Client: The target is a predicted DsbA-family dithiol-disulfide isomerase from Brevibacterium: MVVEAAGTDGAVQQSGGRRVRIDVWTDLVCPWCYVGQGRLERAIADEGVDVDLVVHSFELDPSAPHARGDSSAPDGAVPSVGAVPSNIDYLITAKGMPREQVVAMEERVGGLAAELDMPYAQERPMANTRTLHRVVQTVAATVDEATAAVLFSQLQGGYFAGTFDPFDTDSLVQRAVEAGAPEEAVRRAAAGESAEADDAVEADIARARSLGAQGVPFMVFDDRVAAPGAMDVATYRRALRQLADGEEVA

The starting binder is a nanobody: EVQLVESGGGLVQAGGSLRLFCAASGFTIDAFIMAWLRQAPGKRREWVADIGIYGTARYADSVKDRFTISRDNAKNTVSLQMNSLKPEDTAIYFCARKDLVDLGQGPLRRDNYDYWGQGTQVTVSS

Predicted complex (target, then binder):
Amino acid sequence: MVVEAAGTDGAVQQSGGRRVRIDVWTDLVCPWCYVGQGRLERAIADEGVDVDLVVHSFELDPSAPHARGDSSAPDGAVPSVGAVPSNIDYLITAKGMPREQVVAMEERVGGLAAELDMPYAQERPMANTRTLHRVVQTVAATVDEATAAVLFSQLQGGYFAGTFDPFDTDSLVQRAVEAGAPEEAVRRAAAGESAEADDAVEADIARARSLGAQGVPFMVFDDRVAAPGAMDVATYRRALRQLADGEEVA
Amino acid sequence: EVQLVESGGGLVQAGGSLRLFCAASGFTIDAFIMAWLRQAPGKRREWVADIGIYGTARYADSVKDRFTISRDNAKNTVSLQMNSLKPEDTAIYFCARKDLVDLGQGPLRRDNYDYWGQGTQVTVSS
């Protein structure tokens, strides 16, 4: 699911309402980030508000095993043996959850996605997300933040639809290059050879922590209004309307 | 100890300019909304401007297009550039901070500033 870019007609030259900036801390593998994004996009559409979306990195599990062939793994890290585990197998084995609970969780979130007319594959690959965040940060730095947000939304949509494996580094790099990023820069970032990309990822995580975020999704509207977790559509709509009209959100 | 210390006030002729500074210590401003408020003689304290965590500014109608708030997170400072000053701008100017409004919290999310500076006097002569 992709936030529509501004410029669909000449009406942008009329300042009919303030544009609302939204900073989103997110991780690709997070089902609630997917649902939260879908709810946010529904609210944006319902209110007709112009939005500048900025995506920030967050890692749900920085210690997750790296996908096989991830050359950026730290020295001494144990790479994934064989195929990248599914989210279901990861939750059962790495997090110790009973299978019945995992299935119930996936069914619940899948139902929420279905209410939003969004696809939801119950089984998805699960691995360390640092390489993905490096690539998205590189697109932000070499192209712009709006392009990086669109790219992230496309990767997220493909991941949850079961049509894209973000842990295939060549496929990830190709998507970033198609978005306009220089291939050399993207490949260096994916290989863990970009201090700038790692610094940007770590700055985003530190920023979320300083703002009191306890998890993702975490959103800040217009630099002033925090929305922790995936809020309902009505809550996002109220915040967007008040901010677009220049009213203080109480 | 959280402290906000204002400076840069003084006497200026109508039409003139001043730049106020607010130095923060005991915390970093990067996670907070920072604001300028003012109190004229015999009046209640009023909001002048505030600036969000990524630099989005808001202004009271009475100062819009004349005042500019800015933040410098690296220096841990906030400033207020005041142009085209009028006698009505005469007041003590205070720097203040507040938390982000939290949509996940109940009715306790009020517009309350939790720390204030001691203020700096601005006097605009006609």

Numbering runs sequentially along each chain. How does the binder sit?

Consultant: Every structure and binding effect here is computed, not measured. The binder's CDR3 loop pairs with a target strand, V101 and L103 making backbone hydrogen bonds along target R224 to A226. Binder L100 rests on target V220, R224 and A226, while L103 reaches helix residues T235 and A239.

In CDR2, I53 through T56 hydrogen-bond to target D223, and Y54 lies against target W25 and R207. Salt bridges join binder D30 to target R207, binder D50 to target R224, and binder R58 and K98 to target E248. This is our first template, meaning the best design so far.

Client: Does D30E/I33Y/Y54R/L100D leave the binder's affinity intact?

Consultant: No, predicted affinity drops sharply, and no reliable pose emerges. Y54R trades a ring for a positive charge near target R21 and R207, while L100D puts an acid where leucine meets target V220 and A226. Either could hurt, but neither is tested alone.

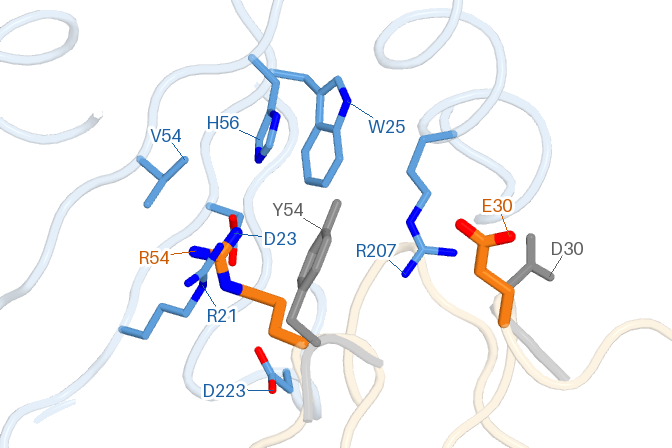
Y54R and D30E overlaid near target R21, W25, R207 and D223, with old side chains gray, new ones orange and target residues blue. Dashes in these pictures mark polar contacts in a single prediction; the discussion ignores those that don't recur across predictions.

Client: Does K98R/L100F/L103K/R109K make the association less stable?

Consultant: Yes, the modelled association becomes far less stable, with no dependable placement. L103K is a plausible cause, bringing charge to the nonpolar patch of target V225, A227 and A239, though the other substitutions may contribute.

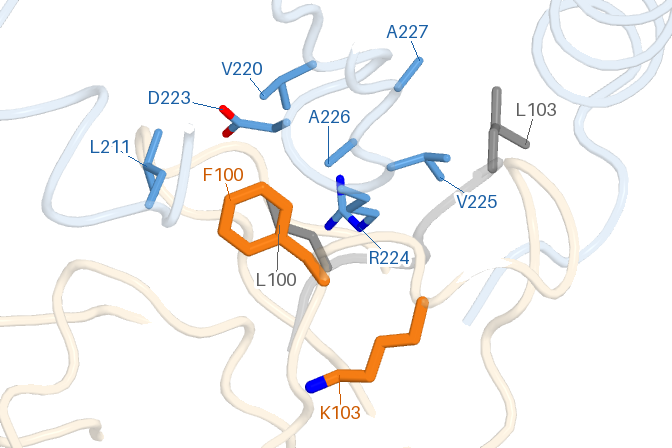
L100F and L103K beside target L211, V220 and D223 through A227.

Client: Is binding impaired by L100Y?

Consultant: Yes, it is predicted to be impaired. The tyrosine keeps contact with target R224 and A226 and hydrogen-bonds to the backbone of target L211, but loses leucine's contact with V220. The longer, flat side chain may fit less well, despite the added bond.

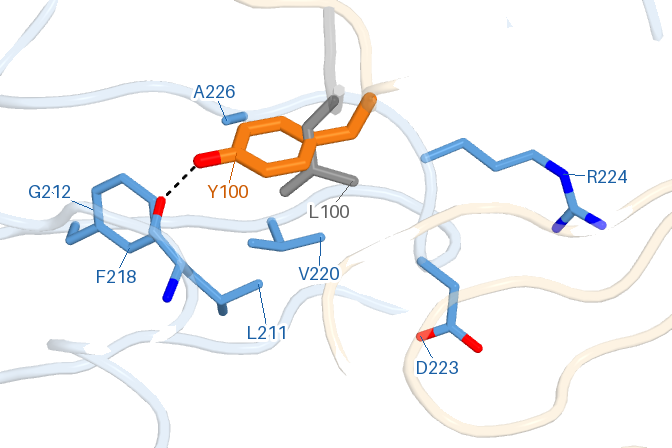
L100Y among target L211, V220, R224 and A226.

Client: Does R58Q reduce the binder's affinity for the target?

Consultant: No, it leaves predicted affinity about as is, and the template keeps R58. Glutamine still touches target R224 but gives up the salt bridge to target E248. Removing a positive charge beside R224 may offset that loss.

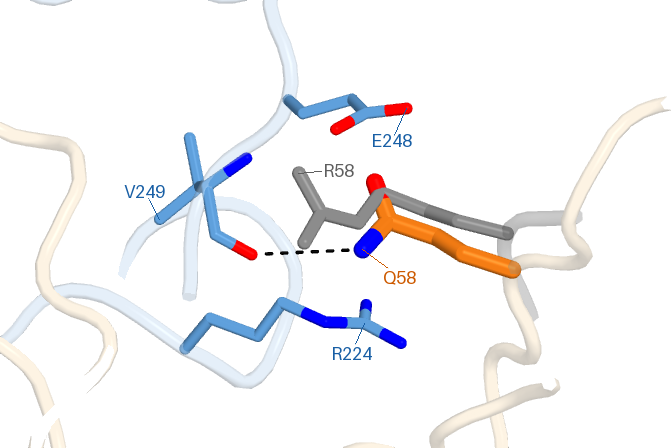
R58Q with target R224, E248 and V249.

Client: Does R58I/L100Y/V101A/G104P leave affinity intact?

Consultant: No, computed affinity falls steeply, and the pose is uncertain. L100Y is already unfavorable alone. In addition, V101A trims a side chain resting on target V225, and G104P may constrain the loop next to its strand pairing.

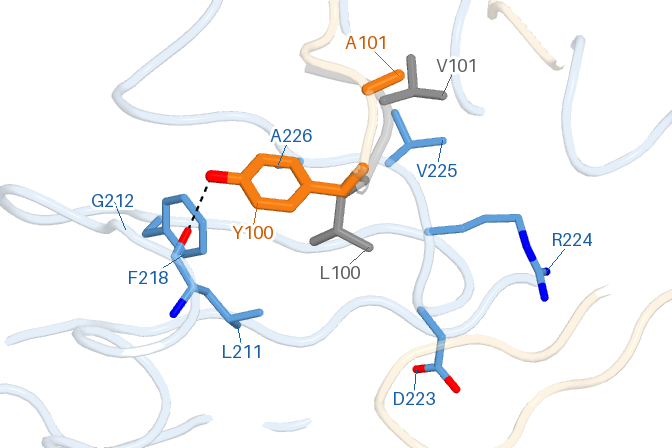
L100Y and V101A near target L211, R224, V225 and A226.

Client: Does G52D/Y54K/T56W/L100M destabilize the complex?

Consultant: Yes, it is expected to be much less stable, with no convincing pose. G52D adds an acid near target D223, T56W removes a hydroxyl bonded to that residue, and Y54K removes the ring against target W25. Disruption of CDR2 seems likely, so L100M cannot be judged separately.

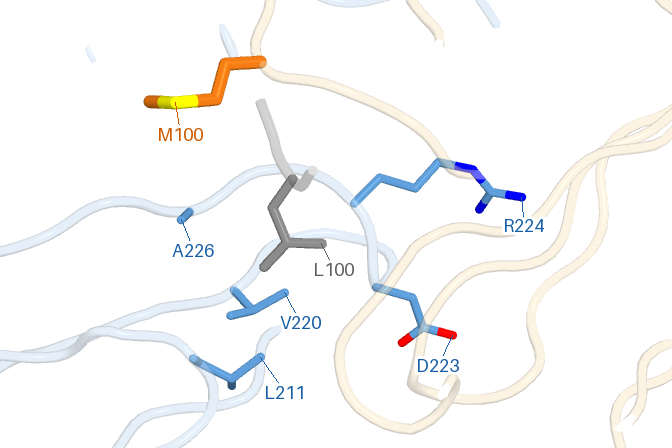
L100M overlaid near target L211, V220, R224 and A226.

Client: Is binding impaired by I33Y/G52E/I53D/L103Y?

Consultant: Yes, severely in the prediction, and the binder sits differently. Its residue 103 leaves the strand for target P31, W32 and M105. Binder D53 has no lasting contact, whereas isoleucine touches target L211 and V220. New interactions, including a salt bridge from binder E52 to target R209, apparently cannot replace the original ones.

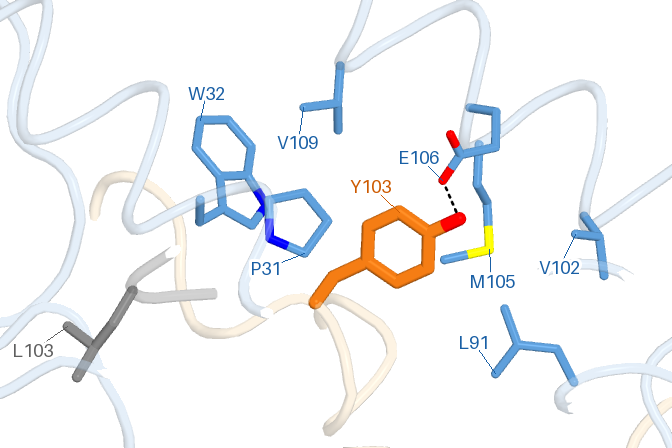
L103Y, with the binders superimposed, near target P31, W32, M105 and E106.

Client: Does I33M/G52P/G55N/D111K reduce affinity?

Consultant: Yes, it greatly reduces predicted affinity. The pose changes, with binder residues 33, 52 and 55 moving from target D223 and R224 to Q214. The two glycines may permit a CDR2 turn that other residues resist, although this round does not isolate them.

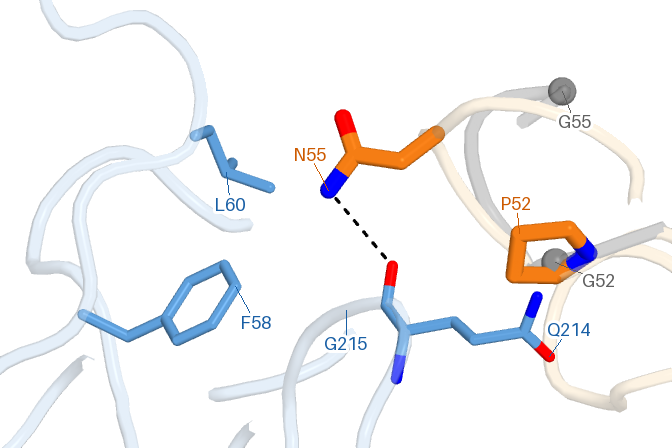
G55N and G52P, with the binders superimposed, near target F58, L60, Q214 and G215.

Client: Does I53V/Y54F/D102L/G106F leave affinity intact?

Consultant: Predicted affinity actually increases, and all four substitutions enter the template. Where glycine has no steady contact, F106 lies on target T235, R238 and A239. V53 still meets target L211, F54 target W25, and L102 target P228.

The pose shifts, bringing binder L103 against target Y236 and binder L108 against target V225 and Q242, while binder D30 loses its salt bridge and L100 its contact with target V220. Added nonpolar coverage of the helix may explain the gain, but the credit belongs to the group.

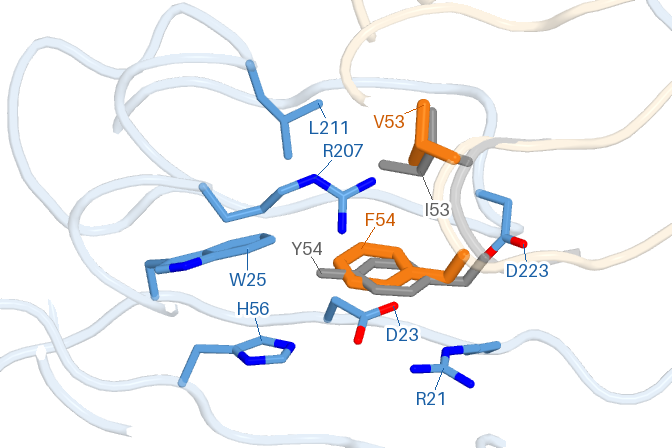
Y54F and I53V among target W25, H56, R207, L211 and D223.

Client: Does K98I/L100D/V101I/F106I make the association less stable?

Consultant: Yes, far less stable in the model, which finds no trustworthy pose. F106I removes the ring from the target helix, and L100D again places charge against target A226. Both are suspects, but their effects cannot be separated from the rest.

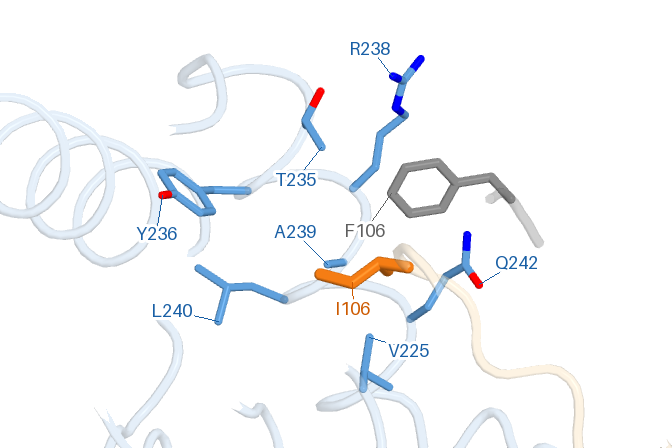
F106I overlaid near target T235, R238, A239 and Q242.

Client: Is binding impaired by T56S?

Consultant: Not at all; predicted binding is enhanced, and S56 joins the template. Serine keeps threonine's hydrogen bonds to target D223 and R224 and adds one from its side chain to R224. Losing the methyl group may let the hydroxyl orient better. Binder K98 also gains contact with target A250.

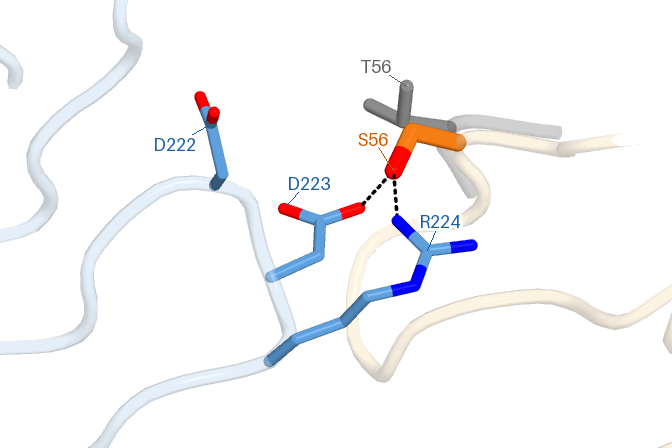
T56S beside target D222, D223 and R224.

Client: Does V53W reduce the binder's affinity?

Consultant: Yes, it reduces computed affinity by a wide margin. Valine sits against target L211 with its backbone bonded to R207 and D223, whereas tryptophan lands by target V216 and P228 in a different pose. The indole is probably too bulky for the original site.

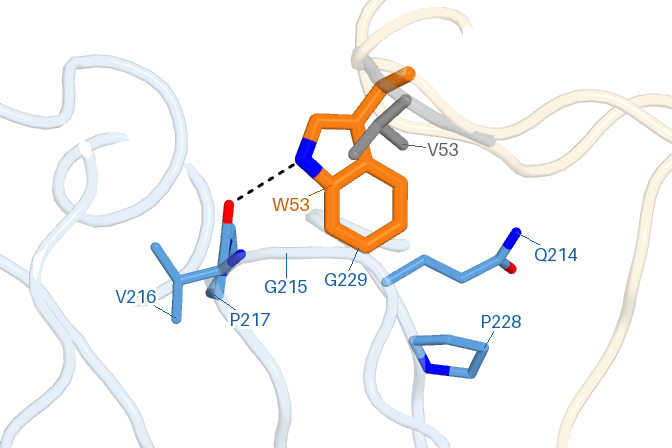
V53W, with the binders superimposed, near target G215, V216, P228 and G229.

Client: Does I33V/Q105D/L108S/N112P leave affinity intact?

Consultant: No, predicted affinity drops. S108 loses leucine's contacts with target V225, Q242, L243 and V249, and binder F106 slides from target T235 and R238 toward V225 and Q242. Binder residue 33 still touches target R224, and 105 and 112 have no steady contacts before or after, so L108S is the likeliest cause, though unproven.

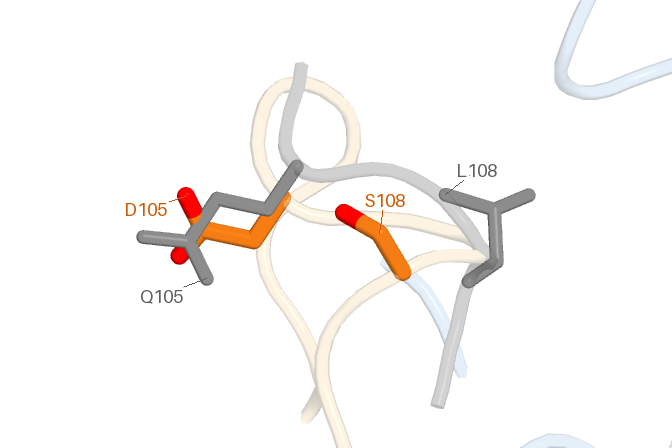
L108S and Q105D, with the binders superimposed and no target residue near enough to draw.

Client: Does V53I/F106D/R109Q/D111S make the complex less stable?

Consultant: Yes, its expected stability is much lower, and the binder cannot be placed with confidence. V53I only restores the starting residue, and binder R109 and D111 merely graze the target's tail. That points tentatively to F106D, which swaps the ring against target A239 for a small acid.

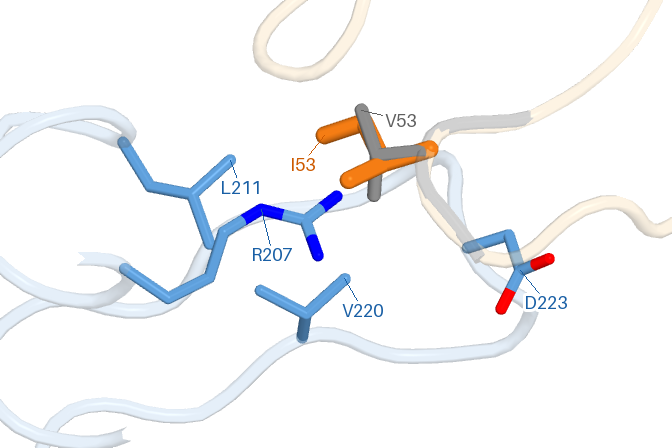
V53I overlaid near target R207, L211, V220 and D223.

Client: Is binding impaired by V53Y?

Consultant: Yes, modelled binding is badly impaired. Tyrosine keeps valine's contacts and also reaches target V220 and R224, but R224 loses its packing with binder L100 and its backbone bond with binder V101. The ring seems to gain its contacts by crowding CDR3.

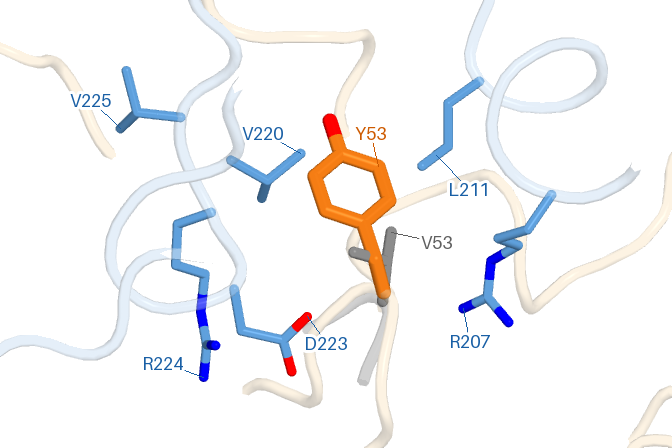
V53Y among target R207, L211, V220, D223 and R224.

Client: Does R58E reduce affinity for the target?

Consultant: Yes, the predicted reduction is large. Arginine touches target R224 and bonds to the backbone of V249, while glutamate holds no steady contact. Binder F106 and L108 also lose contacts. Since neutral glutamine is tolerated in the starting design, the negative charge may be the problem, perhaps through repulsion from target E248.

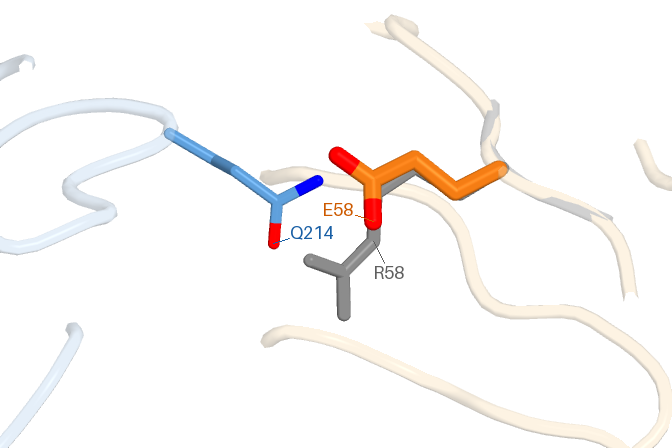
R58E, with the binders superimposed, near target Q214.

Client: Which design comes out best overall?

Consultant: The one carrying I53V/Y54F/T56S/D102L/G106F, predicted to bind far better than the start, with a confidently modelled interface: EVQLVESGGGLVQAGGSLRLFCAASGFTIDAFIMAWLRQAPGKRREWVADIGVFGSARYADSVKDRFTISRDNAKNTVSLQMNSLKPEDTAIYFCARKDLVLLGQFPLRRDNYDYWGQGTQVTVSS

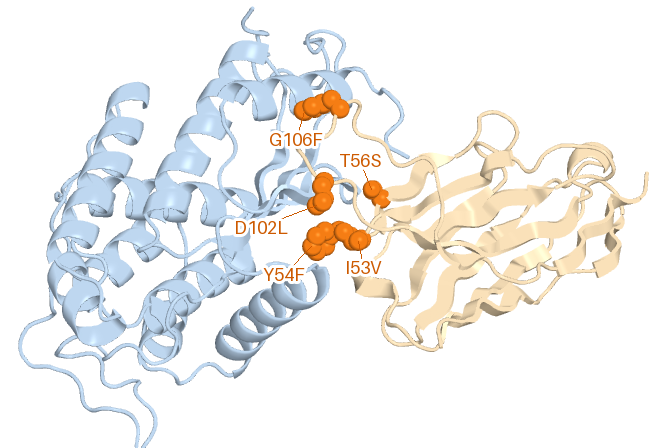
The whole final complex, target pale blue and binder pale orange, with side chains that differ from the start as orange spheres.

Client: So what does this target want from a binder?

Consultant: The predictions favor backbone pairing with target D223 to A226, flanked by nonpolar side chains that fit closely. In CDR3, that means V101 and L103 along the strand, leucine rather than tyrosine at 100, and F106 and L108 covering the target helix from T235 to L243. In CDR2, they favor a compact aliphatic residue at 53, an aromatic ring at 54, serine at 56, and D50 paired with target R224.

They disfavor large rings at binder position 53 and an acid at 58. With less certainty, because those substitutions come in groups, they also disfavor charges at 54, 100, 103 or 106, a small polar residue at 108, and replacing G52 or G55. An extra contact is unlikely to help if it disturbs the strand pairing.